The target was salivary protein 15 Iper-1 from Ixodes persulcatus.

Target sequence: ASTKESPAVNPSKGKDRIKFNFPRYVPNHHVFASNLLKLCTEYTPETQARNDGSQATYKPRINDLQVNFKNCTFLCKREFGNVTLNLPVDTPCGPNKQTCADKSKCVGHIPGC

Starting binder sequence: SFLNGMSKKALRDLLEQIEELIDSEKEEMREAIKAGDKKAVKEDEKNLRELKKNYNEVYKRLQ

The two are predicted to dock like this:
């Protein structure tokens, strides 16, 4: 038997969905974002310097990762200051199977593309 | 090195964000199940496993 949905009810309203501004060639935005957050927590600088010296109380948000696919970097916002980290070398950085292993071929993100 | 990374507060804040990603993925899977989209459900299950793995790896840093 076919199932028909009532137009008055939409069960997807339980919690706000997280919106990403990543290019379509990034295959799983939730997983990708979680990998960057993990890298941010794993970062251990040889010498802890306060690169920005800004807001220790800022609560980081996923949309604040500020990924730069052209340069293969992302912003890691931390309690003691922000640091720009490299994307993993296998990160897609263009629509034609480009990865960060060869940054010279990266296209970056063009809105709408 | 000074503390080898992030404070416990910062780690908890990042765990909360990964938990939000997990919740968002679960919502996508729930919608795929409702739509009967078997391919999407299978992909969502795989993604959820990877998200939980990342959560656990960060959680170990809190221990």
């Amino acid at each position: 038997a076919s199932t028909k949905e009532s137009p008055a009810v939409n069960p997807s309203k339980g919690k706000d969905r997280i919106k990403f501004n990543f290019p379509r060639y990034v295959p799983n935005h939730h997983v990708f974002a979680s990998n960057l957050l993990k890298l941010c927590t794993e970062y251990t600088p040889e010498t802890q310097a306060r690169n920005d010296g800004s807001q220790a109380t800022y609560k980081p948000r996923i949309n604040d990762l500020q990924v730069n696919f052209k340069n293969c970097t992302f912003l890691c916002k931390r309690e003691f200051g922000n640091v720009t980290l490299n994307l993993p070398v296998d990160t897609p950085c263009g629509p034609n199977k480009q990865t960060c292993a060869d940054k010279s071929k990266c296209v970056g993100h063009i809105p709408g593309c | 090195s000074f503390l080898n990374g992030m404070s416990k507060k910062a780690l908890r804040d990042l765990l909360e964000q990964i938990e939000e990603l997990i919740d968002s993925e679960k919502e996508e899977m729930r919608e795929a199940i409702k739509a009967g989209d078997k391919k999407a459900v299978k992909e969502d299950e795989k993604n959820l496993r990877e998200l939980k793995k990342n959560y656990n790896e960060v959680y170990k840093r809190l221990q």

All structures and binding effects described here were computed, not measured.

## Step 1: S24F

Ser24, in binder helix 1, touched target Ile18 and hydrogen-bonded to His30. S24F was predicted to bind worse. Phenylalanine contacted target Ile18 and Ile62 in a shifted pose but lost His30, suggesting that the site suited a small hydroxyl-bearing side chain.

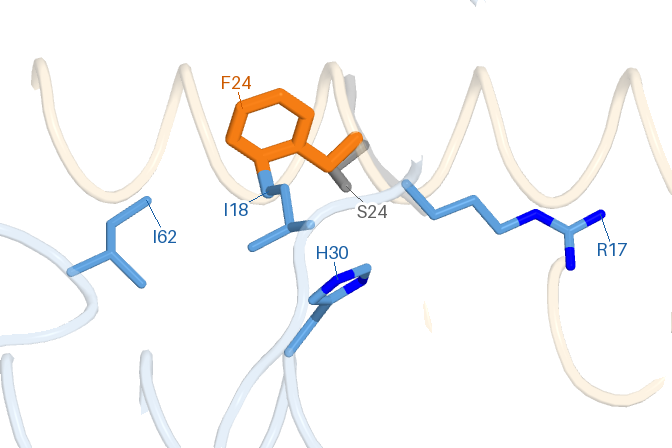
S24F near target Ile18, His30 and Ile62, with the old side chain gray, the new one orange and target residues blue. Only one of the repeated predictions is pictured each time, with dashes for its possible hydrogen bonds; the text goes by what most predictions agree on, which may be fewer bonds.

## Step 2: E27D and V58T

Binder Glu27 (helix 1) rested against target Ser12, and Val58 (helix 2) against target Lys38. With E27D and V58T, predicted affinity probably fell. Asp27 met target Lys15, Thr58 had no lasting contact, and binder Ser24 lost its hydrogen bond as the pose moved. Either change could have been responsible.

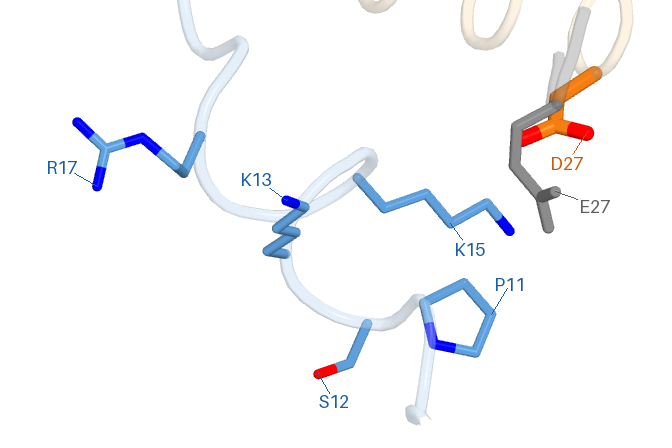
E27D beside target Ser12, Lys15 and Arg17.

## Step 3: L51H

Leu51, in binder helix 2, lay against target His30 and Val31. L51H was predicted to be highly damaging. The variant could not be placed reliably, but a polar ring plausibly made a poor substitute for leucine's hydrophobic packing.

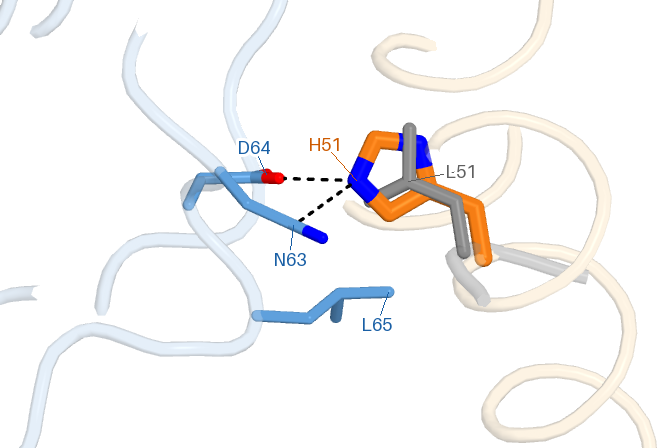
L51H, with the old binder overlaid on the new pose, near target Asn63, Asp64 and Leu65.

## Step 4: N47S

Binder Asn47 (helix 2) hydrogen-bonded to target Asn28 and touched Val31. Predicted affinity rose sharply with N47S, which gave the new parent sequence. Serine kept the hydrogen bond but released Val31. Its shorter side chain may have let the binder settle into a more favorable pose.

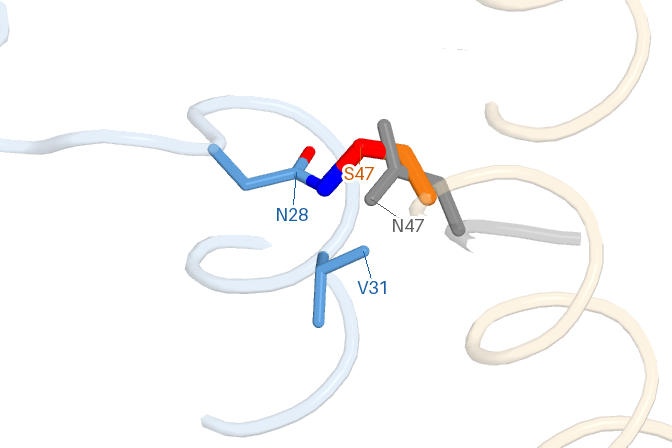
N47S beside target Asn28 and Val31.

## Step 5: D13N and Q17D

In binder helix 1, Asp13 touched target Lys59, while Gln17 contacted target Leu37 and hydrogen-bonded to the backbone of Pro60 and Ile62. D13N with Q17D was predicted to be tolerated but was not kept. Asn13 stayed against Lys59, and Asp17 formed a salt bridge to that lysine, perhaps offsetting the lost backbone bonds.

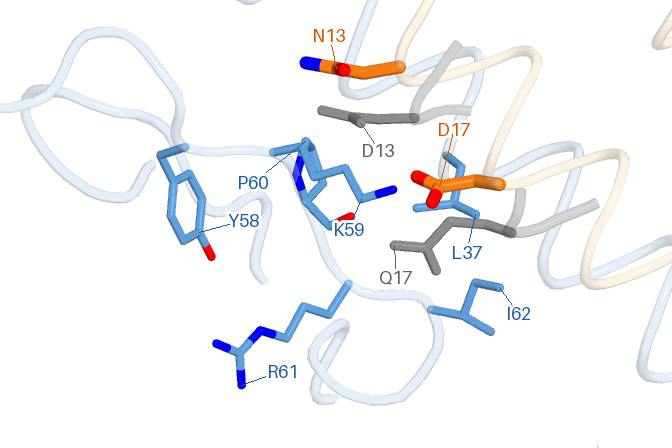
Q17D and D13N near target Leu37, Lys59, Pro60 and Ile62.

## Step 6: A10D and E25Q

On binder helix 1, Ala10 grazed target Thr41, and Glu25 hydrogen-bonded to target His30. The A10D, E25Q variant was a better predicted binder and became the parent sequence. Gln25 preserved the His30 bond. Asp10 contacted target Arg78 and hydrogen-bonded to the backbone of Glu79, despite that glutamate's like charge. In the shifted pose, binder Met6 and Ser7 also engaged this target loop. The added anchoring may explain the gain, although neither change was tested alone.

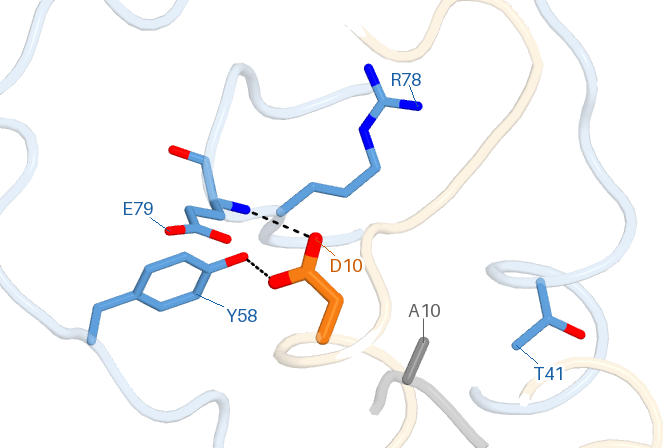
A10D near target Thr41, Arg78 and Glu79.

## Step 7: D10A, K42A and S47N

Binder Asp10 held target Arg78 and Glu79, Lys42 (helix 2) had no consistent partner, and Ser47 bonded to target Asn28. Together, D10A, K42A and S47N were predicted to destabilize the complex. Ala10 moved to target Pro45, and binder Met6 and Ser7 lost their contacts with Arg78 and Glu79, while Asn47 retained Asn28. The two reversions were likelier causes than Ala42, which also lacked a partner.

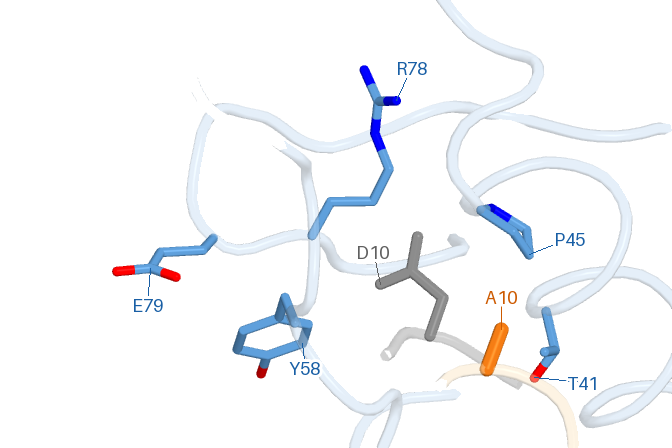
D10A near target Pro45, Arg78 and Glu79.

## Step 8: M6E, L21H and S47Q

Met6, in the binder's N-terminal loop, touched target Cys40, Thr41 and Arg78. Binder Leu21 (helix 1) nestled among target Ile18, Phe20, His30, Ala33, Ser34 and Ile62, and binder Ser47 bonded to target Asn28. The combination of M6E, L21H and S47Q was predicted to bind far worse. No dependable pose emerged. Making two hydrophobic contacts polar was a plausible cause, but the individual effects could not be separated.

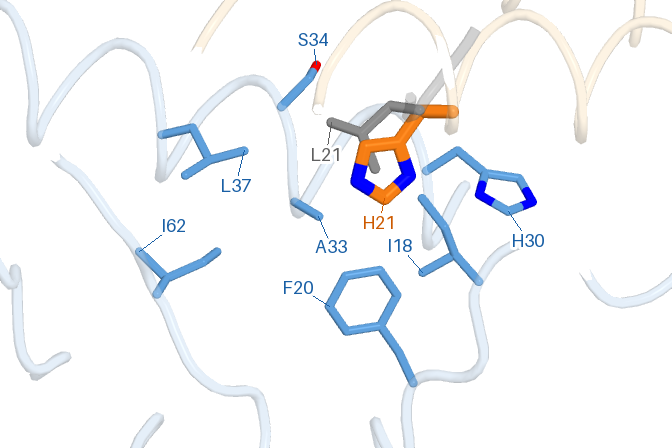
L21H among target Ile18, Phe20, His30, Ala33 and Ile62.

## Step 9: S24M

Binder Ser24 now hydrogen-bonded to both target His30 and the Ile18 backbone. With S24M, predicted affinity fell steeply. Methionine touched both residues but bonded to neither, and the binder shifted. As with phenylalanine, extra bulk and the missing hydroxyl were the likely reasons.

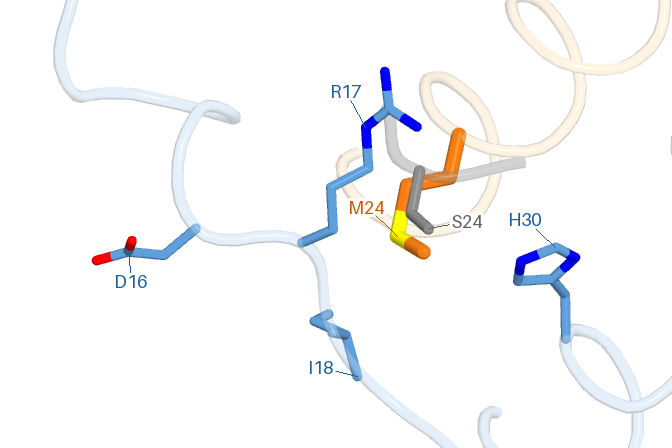
S24M beside target Arg17, Ile18 and His30.

## Step 10: N4G, R12Y and L14I

Asn4, in the binder loop, brushed target Tyr43 and Thr44. In binder helix 1, Arg12 had no lasting contact and Leu14 touched target Leu37. N4G, R12Y and L14I were jointly predicted to be slightly advantageous and entered the parent sequence. The Gly4 backbone hydrogen-bonded to target Arg78, Ile14 reached target Thr41 as well as Leu37, and Tyr12 remained unengaged. A more flexible loop or better hydrophobic fit may have helped.

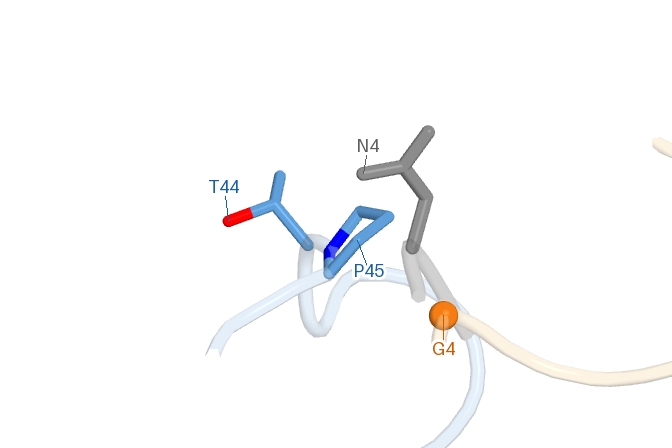
N4G near target Thr44 and Pro45.

## Step 11: D10A and Q17N

Binder Asp10 engaged target Arg78 and Glu79, while binder Gln17 lay against target Leu37, Pro60 and Ile62. D10A with Q17N gave a poorer predicted binder. Ala10 only skimmed target Tyr58, whereas Asn17 kept Ile62 and bonded to the Pro60 backbone. Loss of the aspartate's loop contacts, shared with step 7, was a likely cause, though it was never isolated.

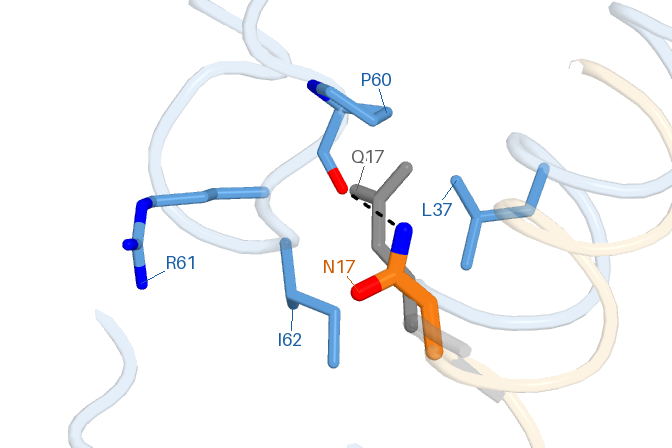
Q17N near target Leu37, Pro60 and Ile62.

## Step 12: E20D and E50I

Binder Glu20 (helix 1) scarcely reached target Ile18, and Glu50 (helix 2) rested on target Val31. E20D and E50I left predicted affinity about the same and were not carried forward. Both new residues kept these contacts, suggesting that greater hydrophobicity beside Val31 offered little.

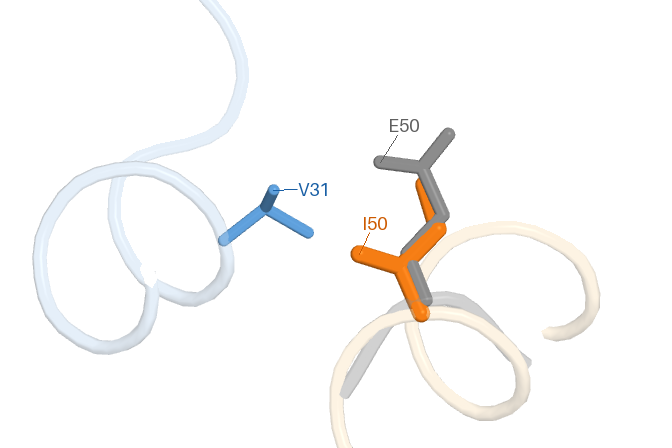
E50I beside target Val31.

## Step 13: N54Q

Asn54, in binder helix 2, hydrogen-bonded to target Ser34 and Asn35. N54Q was predicted to be damaging. Glutamine bonded to Ser34 and the Asn35 backbone and reached target Lys38, but binder Ile14, Gln17 and Leu21 each lost some packing. The extra methylene may have disturbed the seating of helix 1.

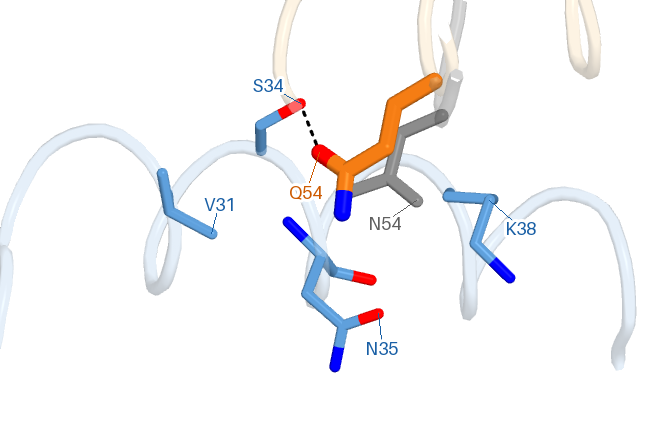
N54Q beside target Ser34, Asn35 and Lys38.

## Step 14: G5F

Gly5, in the binder loop, hydrogen-bonded through its backbone to target Arg78. G5F was predicted to bind about equally well, and the parent sequence stood. Phe5 kept the bond, presumably because it did not depend on the side chain.

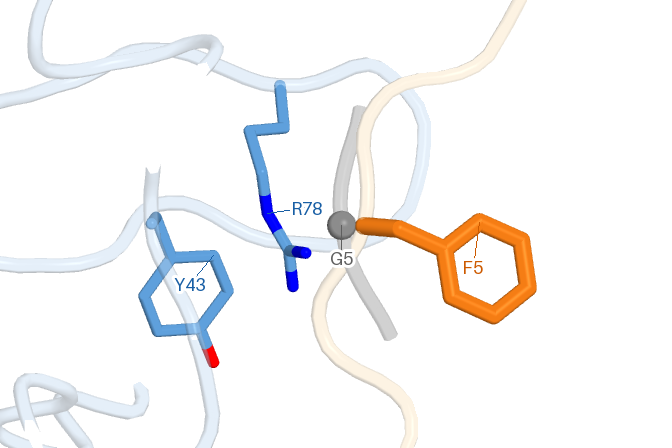
G5F near target Tyr43 and Arg78.

## Step 15: D13I

Binder Asp13 (helix 1) now touched target Pro60. D13I was predicted to be neutral and was not adopted. Isoleucine contacted target Arg61 instead. Together with step 5, this suggested that the position did not need a charge.

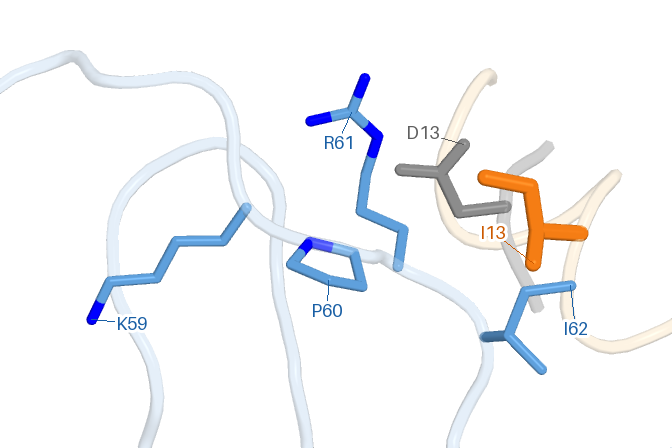
D13I near target Lys59, Pro60 and Arg61.

## Step 16: Q17D

Binder Gln17 (helix 1) contacted target Leu37, Pro60 and Ile62. Predicted affinity hardly moved with Q17D alone, and glutamine was retained. Aspartate exchanged that packing for a salt bridge to target Arg61, apparently an even trade.

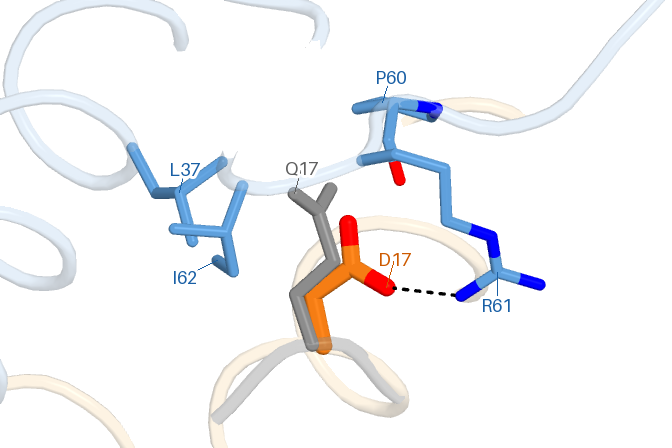
Q17D near target Leu37, Pro60, Arg61 and Ile62.

## Final design and target preferences

The best design came from step 10 and was predicted to bind far better than the starting sequence, with a confidently modelled interface. It carried N4G, A10D, R12Y, L14I, E25Q and N47S.

Final binder sequence: SFLGGMSKKDLYDILEQIEELIDSQKEEMREAIKAGDKKAVKEDEKSLRELKKNYNEVYKRLQ

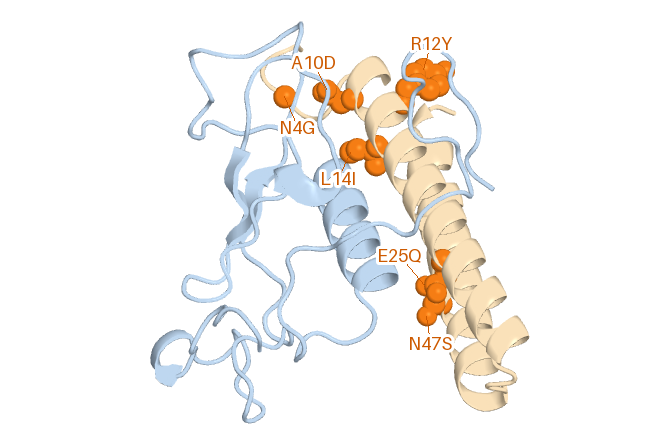
The final complex, with the target pale blue, the binder pale orange and side chains that differ from the start as orange spheres.

The predictions favored a hydrophobic center edged by short polar side chains. Binder Leu21 filled the patch around target Ile18, Phe20 and Ile62, binder Leu51 covered target His30 and Val31, and binder Met6, Leu11 and Ile14 gathered around target Thr41. The preferred hydrogen-bonding residues were compact: Ser24 for target Ile18 and His30, Ser47 for target Asn28, and Asn54 for target Ser34 and Asn35. Binder Asp10 also appeared useful against target Arg78 and Glu79, although that evidence came only from combined changes.

Binder positions 5, 13, 20 and 50 tolerated the replacements tried, and position 17 accepted aspartate. The predictions argued against bulky residues at 24, longer side chains at 47 or 54, histidine at 51 and, less certainly, polar residues at 6 and 21 or alanine at 10.